# Shaping a minibinder against a TetR-family regulator

The target, a TetR-family transcriptional regulator from Renibacterium salmoninarum, or possibly one domain of it: MPIEPLEVVAKVMVSPPEQRGVTMLNTVIELWDSPVQPALLAVIRSAIASPDKASLLRQFLQKMLLTNALSDISGSIEDKQLRASLLISQLFGLIAARHVLKLEPIASASVDDLVQWVAPTLQRYLTGNIDD

The starting binder, 69 residues long: DEEEEEEEEAEEDVEIARRAAALVLDAARETIAERGLSEEGPESRRLLRGAERLAAALIFLAMARLFRQ

Folding the sequences together gives this model.
């Protein structure tokens, strides 16, 4: 059984809601800094080229977030779907800047710096309100 | 009824996860071919092992919901 990927994904499942911004970001950075990155980039390219694969990836990512990161958050299903799409948009933008564009200084930034700057934004999407 | 609906939804989650896992594995094999890597070389083994572990993790998370019933 691959322990490393299970441990990475499982951390989000058990973290308290107030810590999920940090936990989610660490999980995503660790995954995308791993030897599997070339395959993950190929998945992204496949989704760009194929509407069916884009639909599959969308369904998978939305379901993962709704059932694991957002399941115990208050709000309607419509609110949670919006929160999920905002989270995905922020994480994808960071991944694209860091690994596709290699945009400095983000591409070389330490995990700690990225967490300090970005995790509060993710946390706002997870548990915040528009008036905050 | 609600219990039957939850079980059907959890089974759909597993199917979606299986298809996503297959996409990850196919992407790893495509990457090996695109880069001209030897299928038995160390880079290919590392990539495939990572992809297999990720695929298993995706399926495991989806199946964990079924076992909680």
């Amino acid at each position: 059984m691959p322990i490393e990927p299970l441990e990475v994904v499982a951390k989000v499942m058990v973290s308290p809601p107030e810590q999920r911004g940090v936990t989610m970001l660490n999980t995503v950075i660790e995954l995308w800094d791993s030897p599997v990155q070339p395959a993950l980039l190929a998945v992204i390219r496949s989704a760009i080229a194929s509407p069916d694969k884009a639909s599959l990836l969308r369904q998978f990512l939305q379901k993962m977030l709704l059932t694991n990161a957002l399941s115990d958050i208050s709000g309607s299903i419509e609110d949670k779907q919006l929160r999920a799409s905002l989270l995905i948009s922020q994480l994808f933008g960071l991944i694209a800047a860091r690994h596709v564009l290699k945009l400095e200084p983000i591409a070389s930034a330490s995990v700690d710096d990225l967490v300090q700057w970005v995790a509060p934004t993710l946390q706002r999407y997870l548990t915040g309100n528009i008036d905050d | 009824d609600e219990e039957e609906e939850e079980e059907e939804e959890a089974e759909e989650d597993v199917e979606i996860a299986r298809r996503a896992a297959a996409l990850v594995l196919d992407a790893a094999r495509e990457t090996i071919a695109e880069r001209g890597l030897s299928e038995e070389g160390p880079e290919s083994r590392r990539l495939l092992r990572g992809a297999e572990r990720l695929a298993a993790a995706l399926i495991f998370l989806a199946m964990a919901r079924l076992f909680r019933q």

The site is largely helical. The binder's first helix lies along target Val43, Leu56 and Phe60, with charged target residues such as Lys53 and Lys63 alongside. Its second helix meets target Pro5, Leu6, Val9, Met13, Val36 and Met64. Every structure and every verdict on binding here is computed rather than measured. All swaps are in the binder.

## Design 1

How should Ala51Gln + Leu54Ala rank against the starting design in predicted binding?

Far below it. Leu54 rests against target Leu31, while Ala51 only grazes target Val36. The variant has no reliable pose, perhaps because alanine leaves a hydrophobic gap, perhaps because glutamine crowds its neighbours.

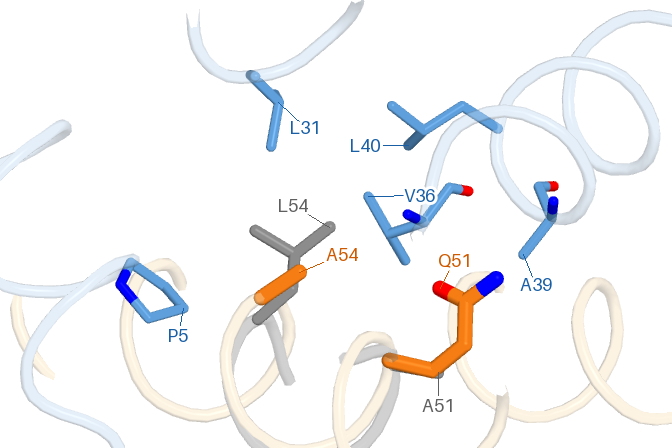
Leu54Ala and Ala51Gln overlaid on the earlier pose near target Leu31 and Val36, with old side chains gray, new ones orange and target residues blue. In every panel, a dashed line is a polar contact in that particular model; the discussion ignores those that don't recur across predictions.

## Design 2

How would you rate Glu9Arg + Arg19Tyr + Leu23Ala + Leu47Asn for predicted binding?

Very harmful, most likely, and the binder cannot be placed with confidence. The swaps remove Glu9's salt bridge to target Lys63, alter the contact with target Leu56, and take leucines away from target Val43 and Val36. The blame cannot be divided.

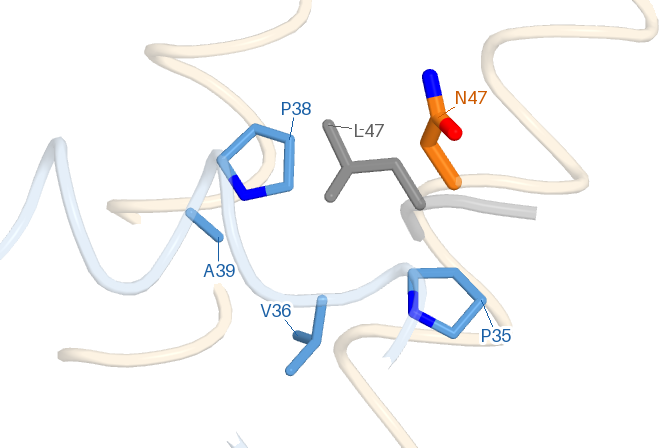
Leu47Asn overlaid on the earlier pose beside target Val36, Pro38 and Ala39.

## Design 3

Is Asp13Thr + Ile16Leu predicted to bind worse than the starting design?

No, it is predicted to bind better, and both swaps are kept. Thr13 trades a salt bridge with target Lys63 for packing against it. Leu16 retains isoleucine's contacts with target Gln59 and Phe60 and also reaches that lysine. A lysine's long hydrocarbon stem can serve as a packing surface, which may explain the gain.

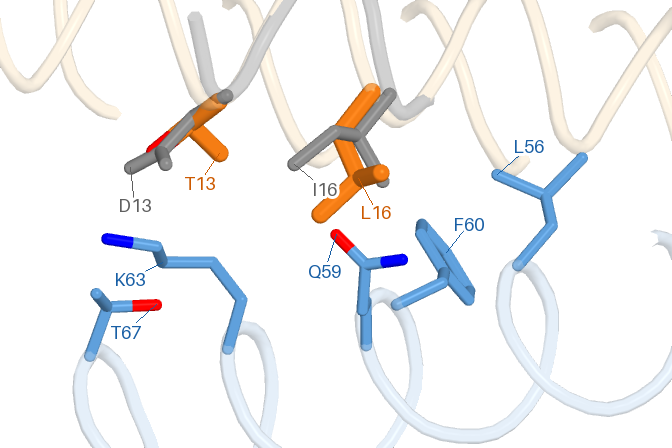
Ile16Leu and Asp13Thr beside target Gln59, Phe60 and Lys63.

## Design 4

What does Leu16Val + Ala27Trp + Leu47Ile + Arg53Leu do to predicted affinity?

It lowers it sharply, leaving no dependable pose. Tryptophan may be too large where Ala27 meets target Ala42 and Val43, and valine too short to replace Leu16. The swaps also reshape the contact with target Pro38 and remove Arg53's salt bridge to target Glu4.

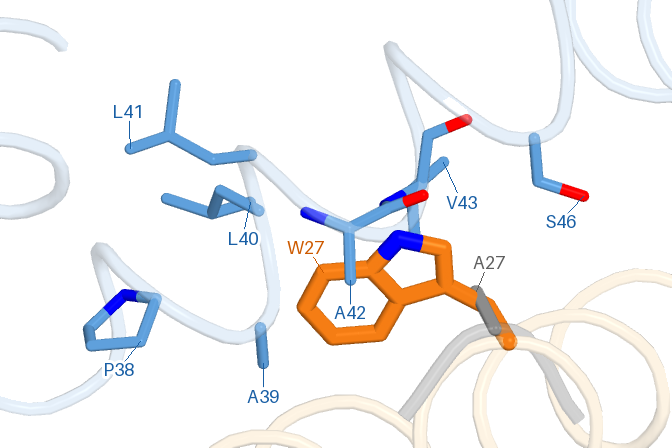
Ala27Trp overlaid on the earlier pose near target Ala42, Val43 and Ser46.

## Design 5

Could you tell me whether Leu16Phe + Ala51Ile improves predicted affinity?

No, predicted affinity drops steeply and the pose becomes uncertain. Both swaps add bulk, one against target Gln59, Phe60 and Lys63, the other beside target Ala39. Position 51 has now grown in two poorly ranked designs, so space there may be tight.

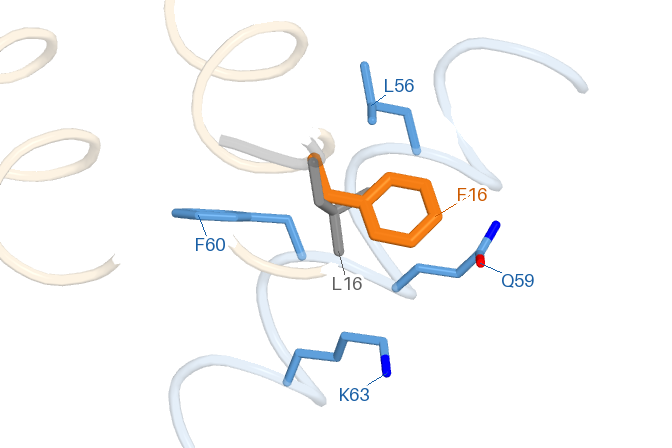
Leu16Phe beside target Gln59, Phe60 and Lys63.

## Design 6

Where should Val24Ser + Leu47Val + Arg65Gly rank in predicted binding?

About level with the best design so far, which stays. Ser24 loosens the contact with target Val43, and Val47 loses target Pro38 and Ala39. However, Gly65 makes a backbone hydrogen bond to target Asn68, and binder Leu54 picks up target Ala39. Gains and losses may cancel.

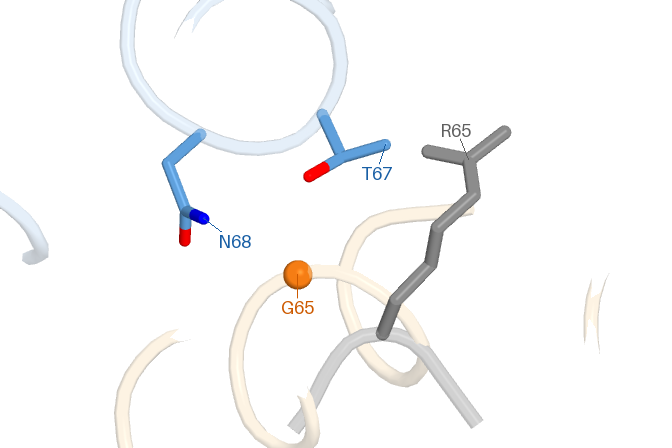
Arg65Gly beside target Thr67 and Asn68, with the old binder overlaid on the new pose.

## Design 7

How does Arg19Ser + Val24Ile + Glu34Ser + Arg35Lys rate as a change to predicted binding?

Neutral, most likely, and it is not kept. Positions 19 and 24 still touch target Leu56 and Val43, position 34 has no lasting contact either way, and Lys35 leaves a positive charge near target Arg45. A new salt bridge from binder Glu12 to target Lys63 brings no evident gain.

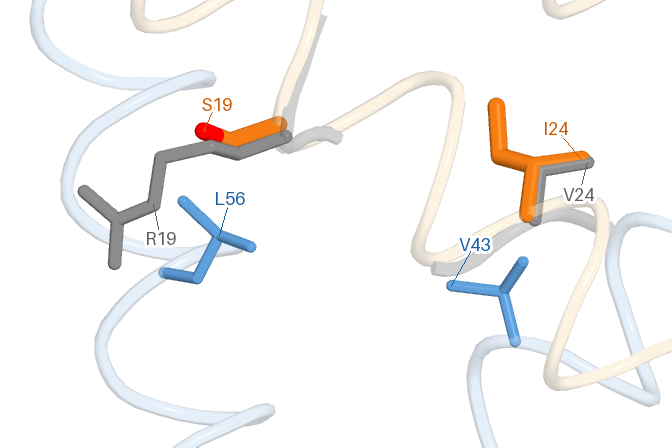
Arg19Ser and Val24Ile beside target Leu56 and Val43.

## Design 8

Is Ala27Ile + Ser44Gly + Arg65Ala a weaker predicted binder than the best design so far?

No, it is predicted to be stronger, and all three swaps carry forward. Ile27 keeps alanine's contacts with target Ala42 and Val43 and extends to target Ser46 and Lys53. Position 44 has no stable contact, and Ala65 only brushes the target. Fuller packing at 27 is the likeliest cause, though it is not tested alone.

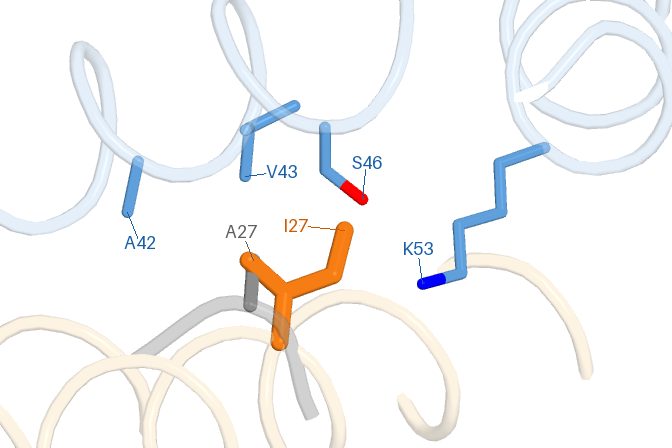
Ala27Ile among target Ala42, Val43, Ser46 and Lys53.

## Design 9

What happens to predicted affinity with Glu9Arg + Arg53Ile + Ala64Gly?

It holds steady, and the swaps are set aside. Salt bridges to target Lys63 and Glu4 disappear, and Gly64 has less contact with target Met13. Ile53 may compensate by adding target Pro2 and Val36 to its contact with target Pro5. Neither salt bridge seems essential.

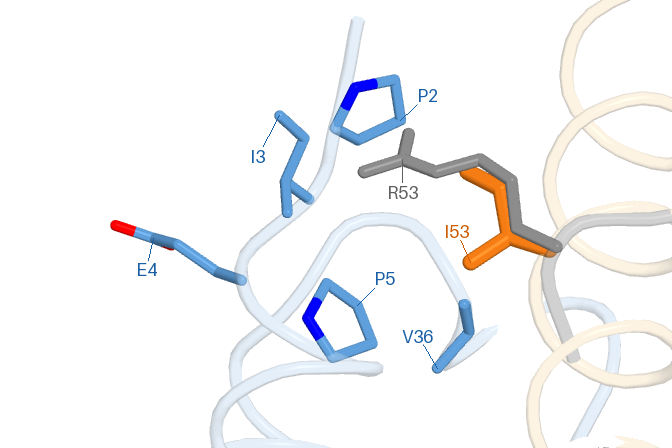
Arg53Ile beside target Pro2, Glu4, Pro5 and Val36.

## Design 10

Would you say that Arg19Glu + Gly50Ser + Arg53Met + Ala57Ile improves predicted affinity?

Yes, predicted affinity improves, making this the best design so far. Where glycine made only slight contact, Ser50 hydrogen-bonds to the backbone of target Pro35, Val36 and Ala39. Met53 gives up the salt bridge to lie against target Pro2, Pro35 and Val36. Ile57 reaches target Leu6 as well as Pro5, and Glu19 still touches target Leu56. A small hydroxyl near backbone groups and nonpolar chains over prolines both make chemical sense, but the credit belongs to the set.

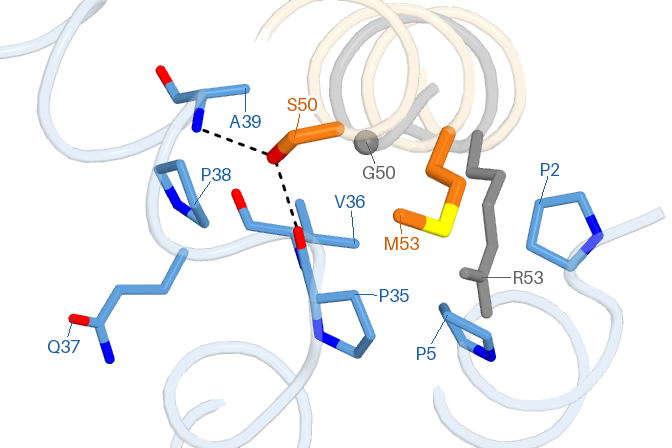
Arg53Met and Gly50Ser near target Pro2, Pro35, Val36 and Ala39.

## Design 11

How should Ala20Gly + Glu30Thr + Arg46Gln + Ala56Lys rank against the best design so far in predicted binding?

Below it. Gly20 loses alanine's packing on target Phe60, and glycine also tends to destabilize helices. Thr30 loses the salt bridge to target Lys53. These are the likelier causes, since positions 46 and 56 only skim the target before and after.

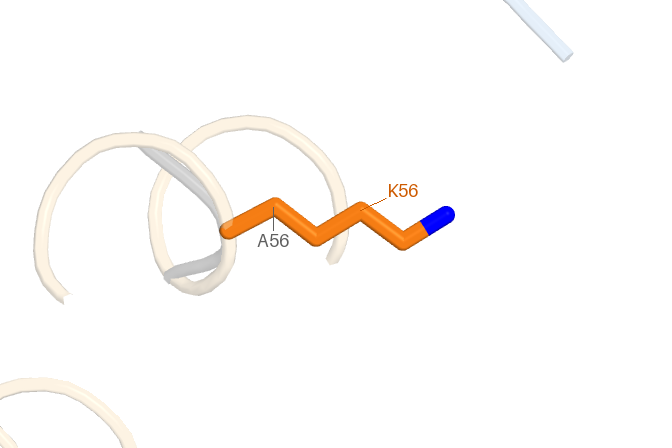
Ala56Lys, with no target residue close enough to draw.

## Design 12

How would you judge Leu16Tyr + Ile27Phe + Leu54Gly + Arg68Tyr for predicted binding?

Severely harmful, most likely, with no credible pose. Rings replace well-packed aliphatic chains at 16 and 27, and glycine strips away Leu54's contact with target Val36, Ala39 and Leu40. Arg68, which hydrogen-bonds to the backbone of target Met13, goes too. Any of these could matter.

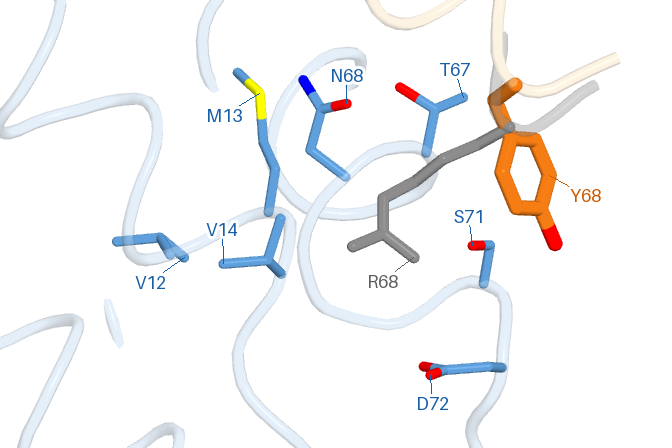
Arg68Tyr overlaid on the earlier pose near target Met13, Thr67 and Asn68.

## Design 13

Is Ala17Gly + Ala56Glu expected to bind worse than the best design so far?

No, it is predicted to be about equivalent, and is not adopted. Position 17 just grazes target Phe60, and position 56 target Leu6, with either residue. Such marginal contacts probably contribute little.

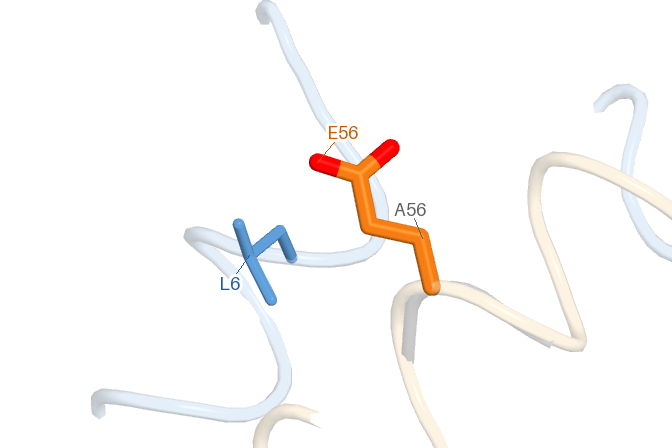
Ala56Glu near target Leu6.

## Design 14

What does Glu19Tyr + Leu23Phe + Glu30Asp + Leu54Gln do to predicted affinity?

It lowers it greatly, and no pose is trustworthy. Rings at 19 and 23 may crowd target Leu56, and the shorter Asp30 may not reach target Lys53. Gln54 puts a polar amide where leucine met the nonpolar target residues Val36, Ala39 and Leu40.

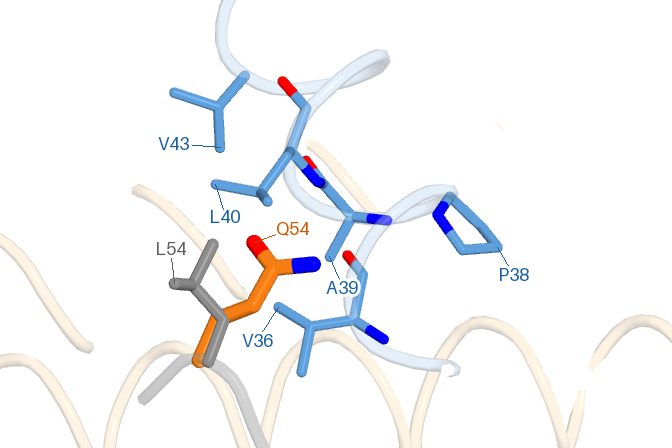
Leu54Gln overlaid on the earlier pose near target Val36, Ala39 and Leu40.

## Design 15

May I ask whether Leu16Arg + Ser50Gly + Phe60Val improves predicted affinity?

No, predicted affinity falls a long way, and the pose is unresolved. Arg16 would bring positive charge toward target Lys63, and valine probably cannot match binder Phe60's coverage of target Leu6, Val9, Ala10 and Met13. Gly50 gives up serine's hydroxyl, but earlier designs dock with glycine there, so that is unlikely to be the whole explanation.

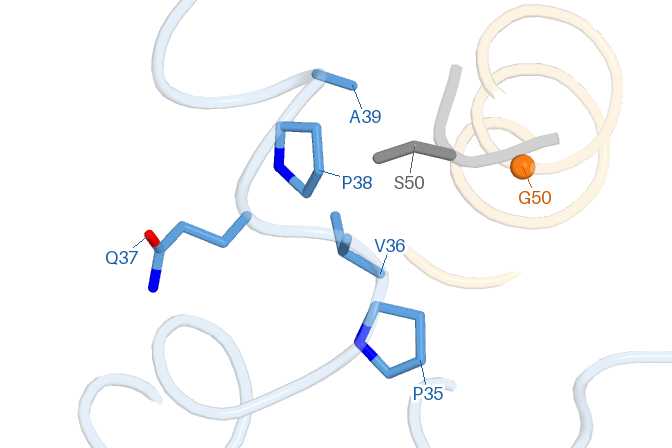
Ser50Gly overlaid on the earlier pose beside target Pro35, Val36 and Ala39.

## Design 16

Where should Glu30Arg + Ala62Met + Arg68Ser rank in predicted binding?

Far below the best design so far, without a convincing pose. Arg30 would turn the attraction to target Lys53 into repulsion, and Met62 may crowd target Met64. Ser68 removes a positive charge near target Arg20, but is probably too short to keep arginine's contacts with target Met13, Thr67 and Asn68.

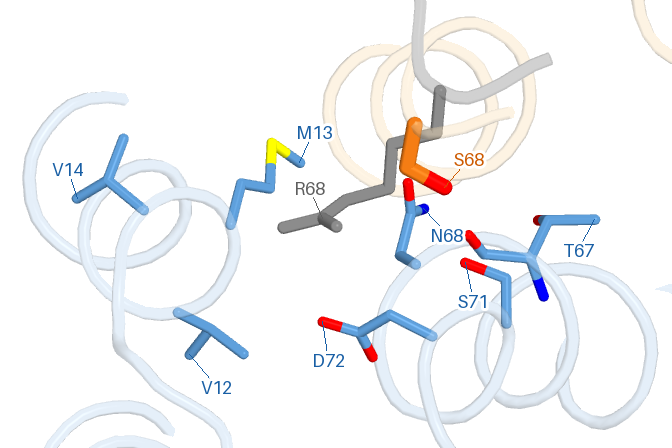
Arg68Ser overlaid on the earlier pose near target Met13, Thr67 and Asn68.

## What this target wants from a binder

The best overall is design 10, which also carries the swaps of designs 3 and 8. It has a confidently modelled interface and is predicted to bind far better than the start.

Its sequence: DEEEEEEEEAEETVELAREAAALVLDIARETIAERGLSEEGPEGRRLLRSAEMLAAILIFLAMAALFRQ

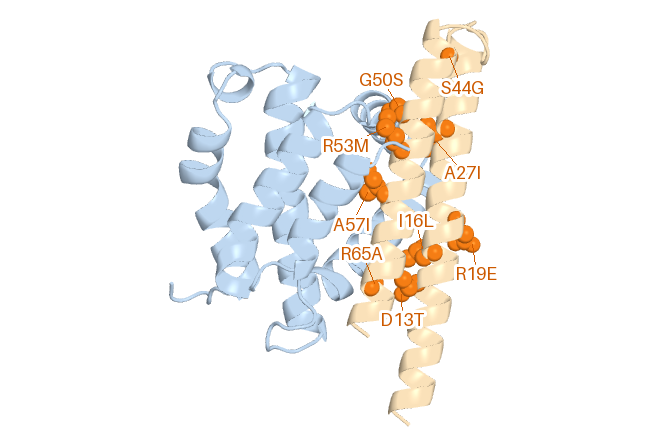
The final complex, with the target pale blue, the binder pale orange and side chains that differ from the start as orange spheres.

Since swaps always come in groups, each preference is an inference. On the binder's first helix, the predictions favor medium aliphatic chains: Leu16 against target Phe60 and Lys63, Leu23 against target Leu56 and Leu57, and Ile27 against target Ala42 and Val43. They also favor keeping Ala20 on target Phe60 and Glu30 paired with target Lys53.

On the second helix, they favor Ser50 for hydrogen bonds to the target backbone, with nonpolar Met53, Leu54 and Ile57 over target Val36 and the nearby prolines. Binder Phe60 and Leu61 cover target Val9 and Met13, and Arg68 holds the far end. Binder positions 17, 24, 34 and 56 appear more forgiving.

The predictions argue against rings at binder positions 16, 19, 23 and 27, added bulk at 51 or 62, a small or polar residue at 54, and positive charge facing target Lys53.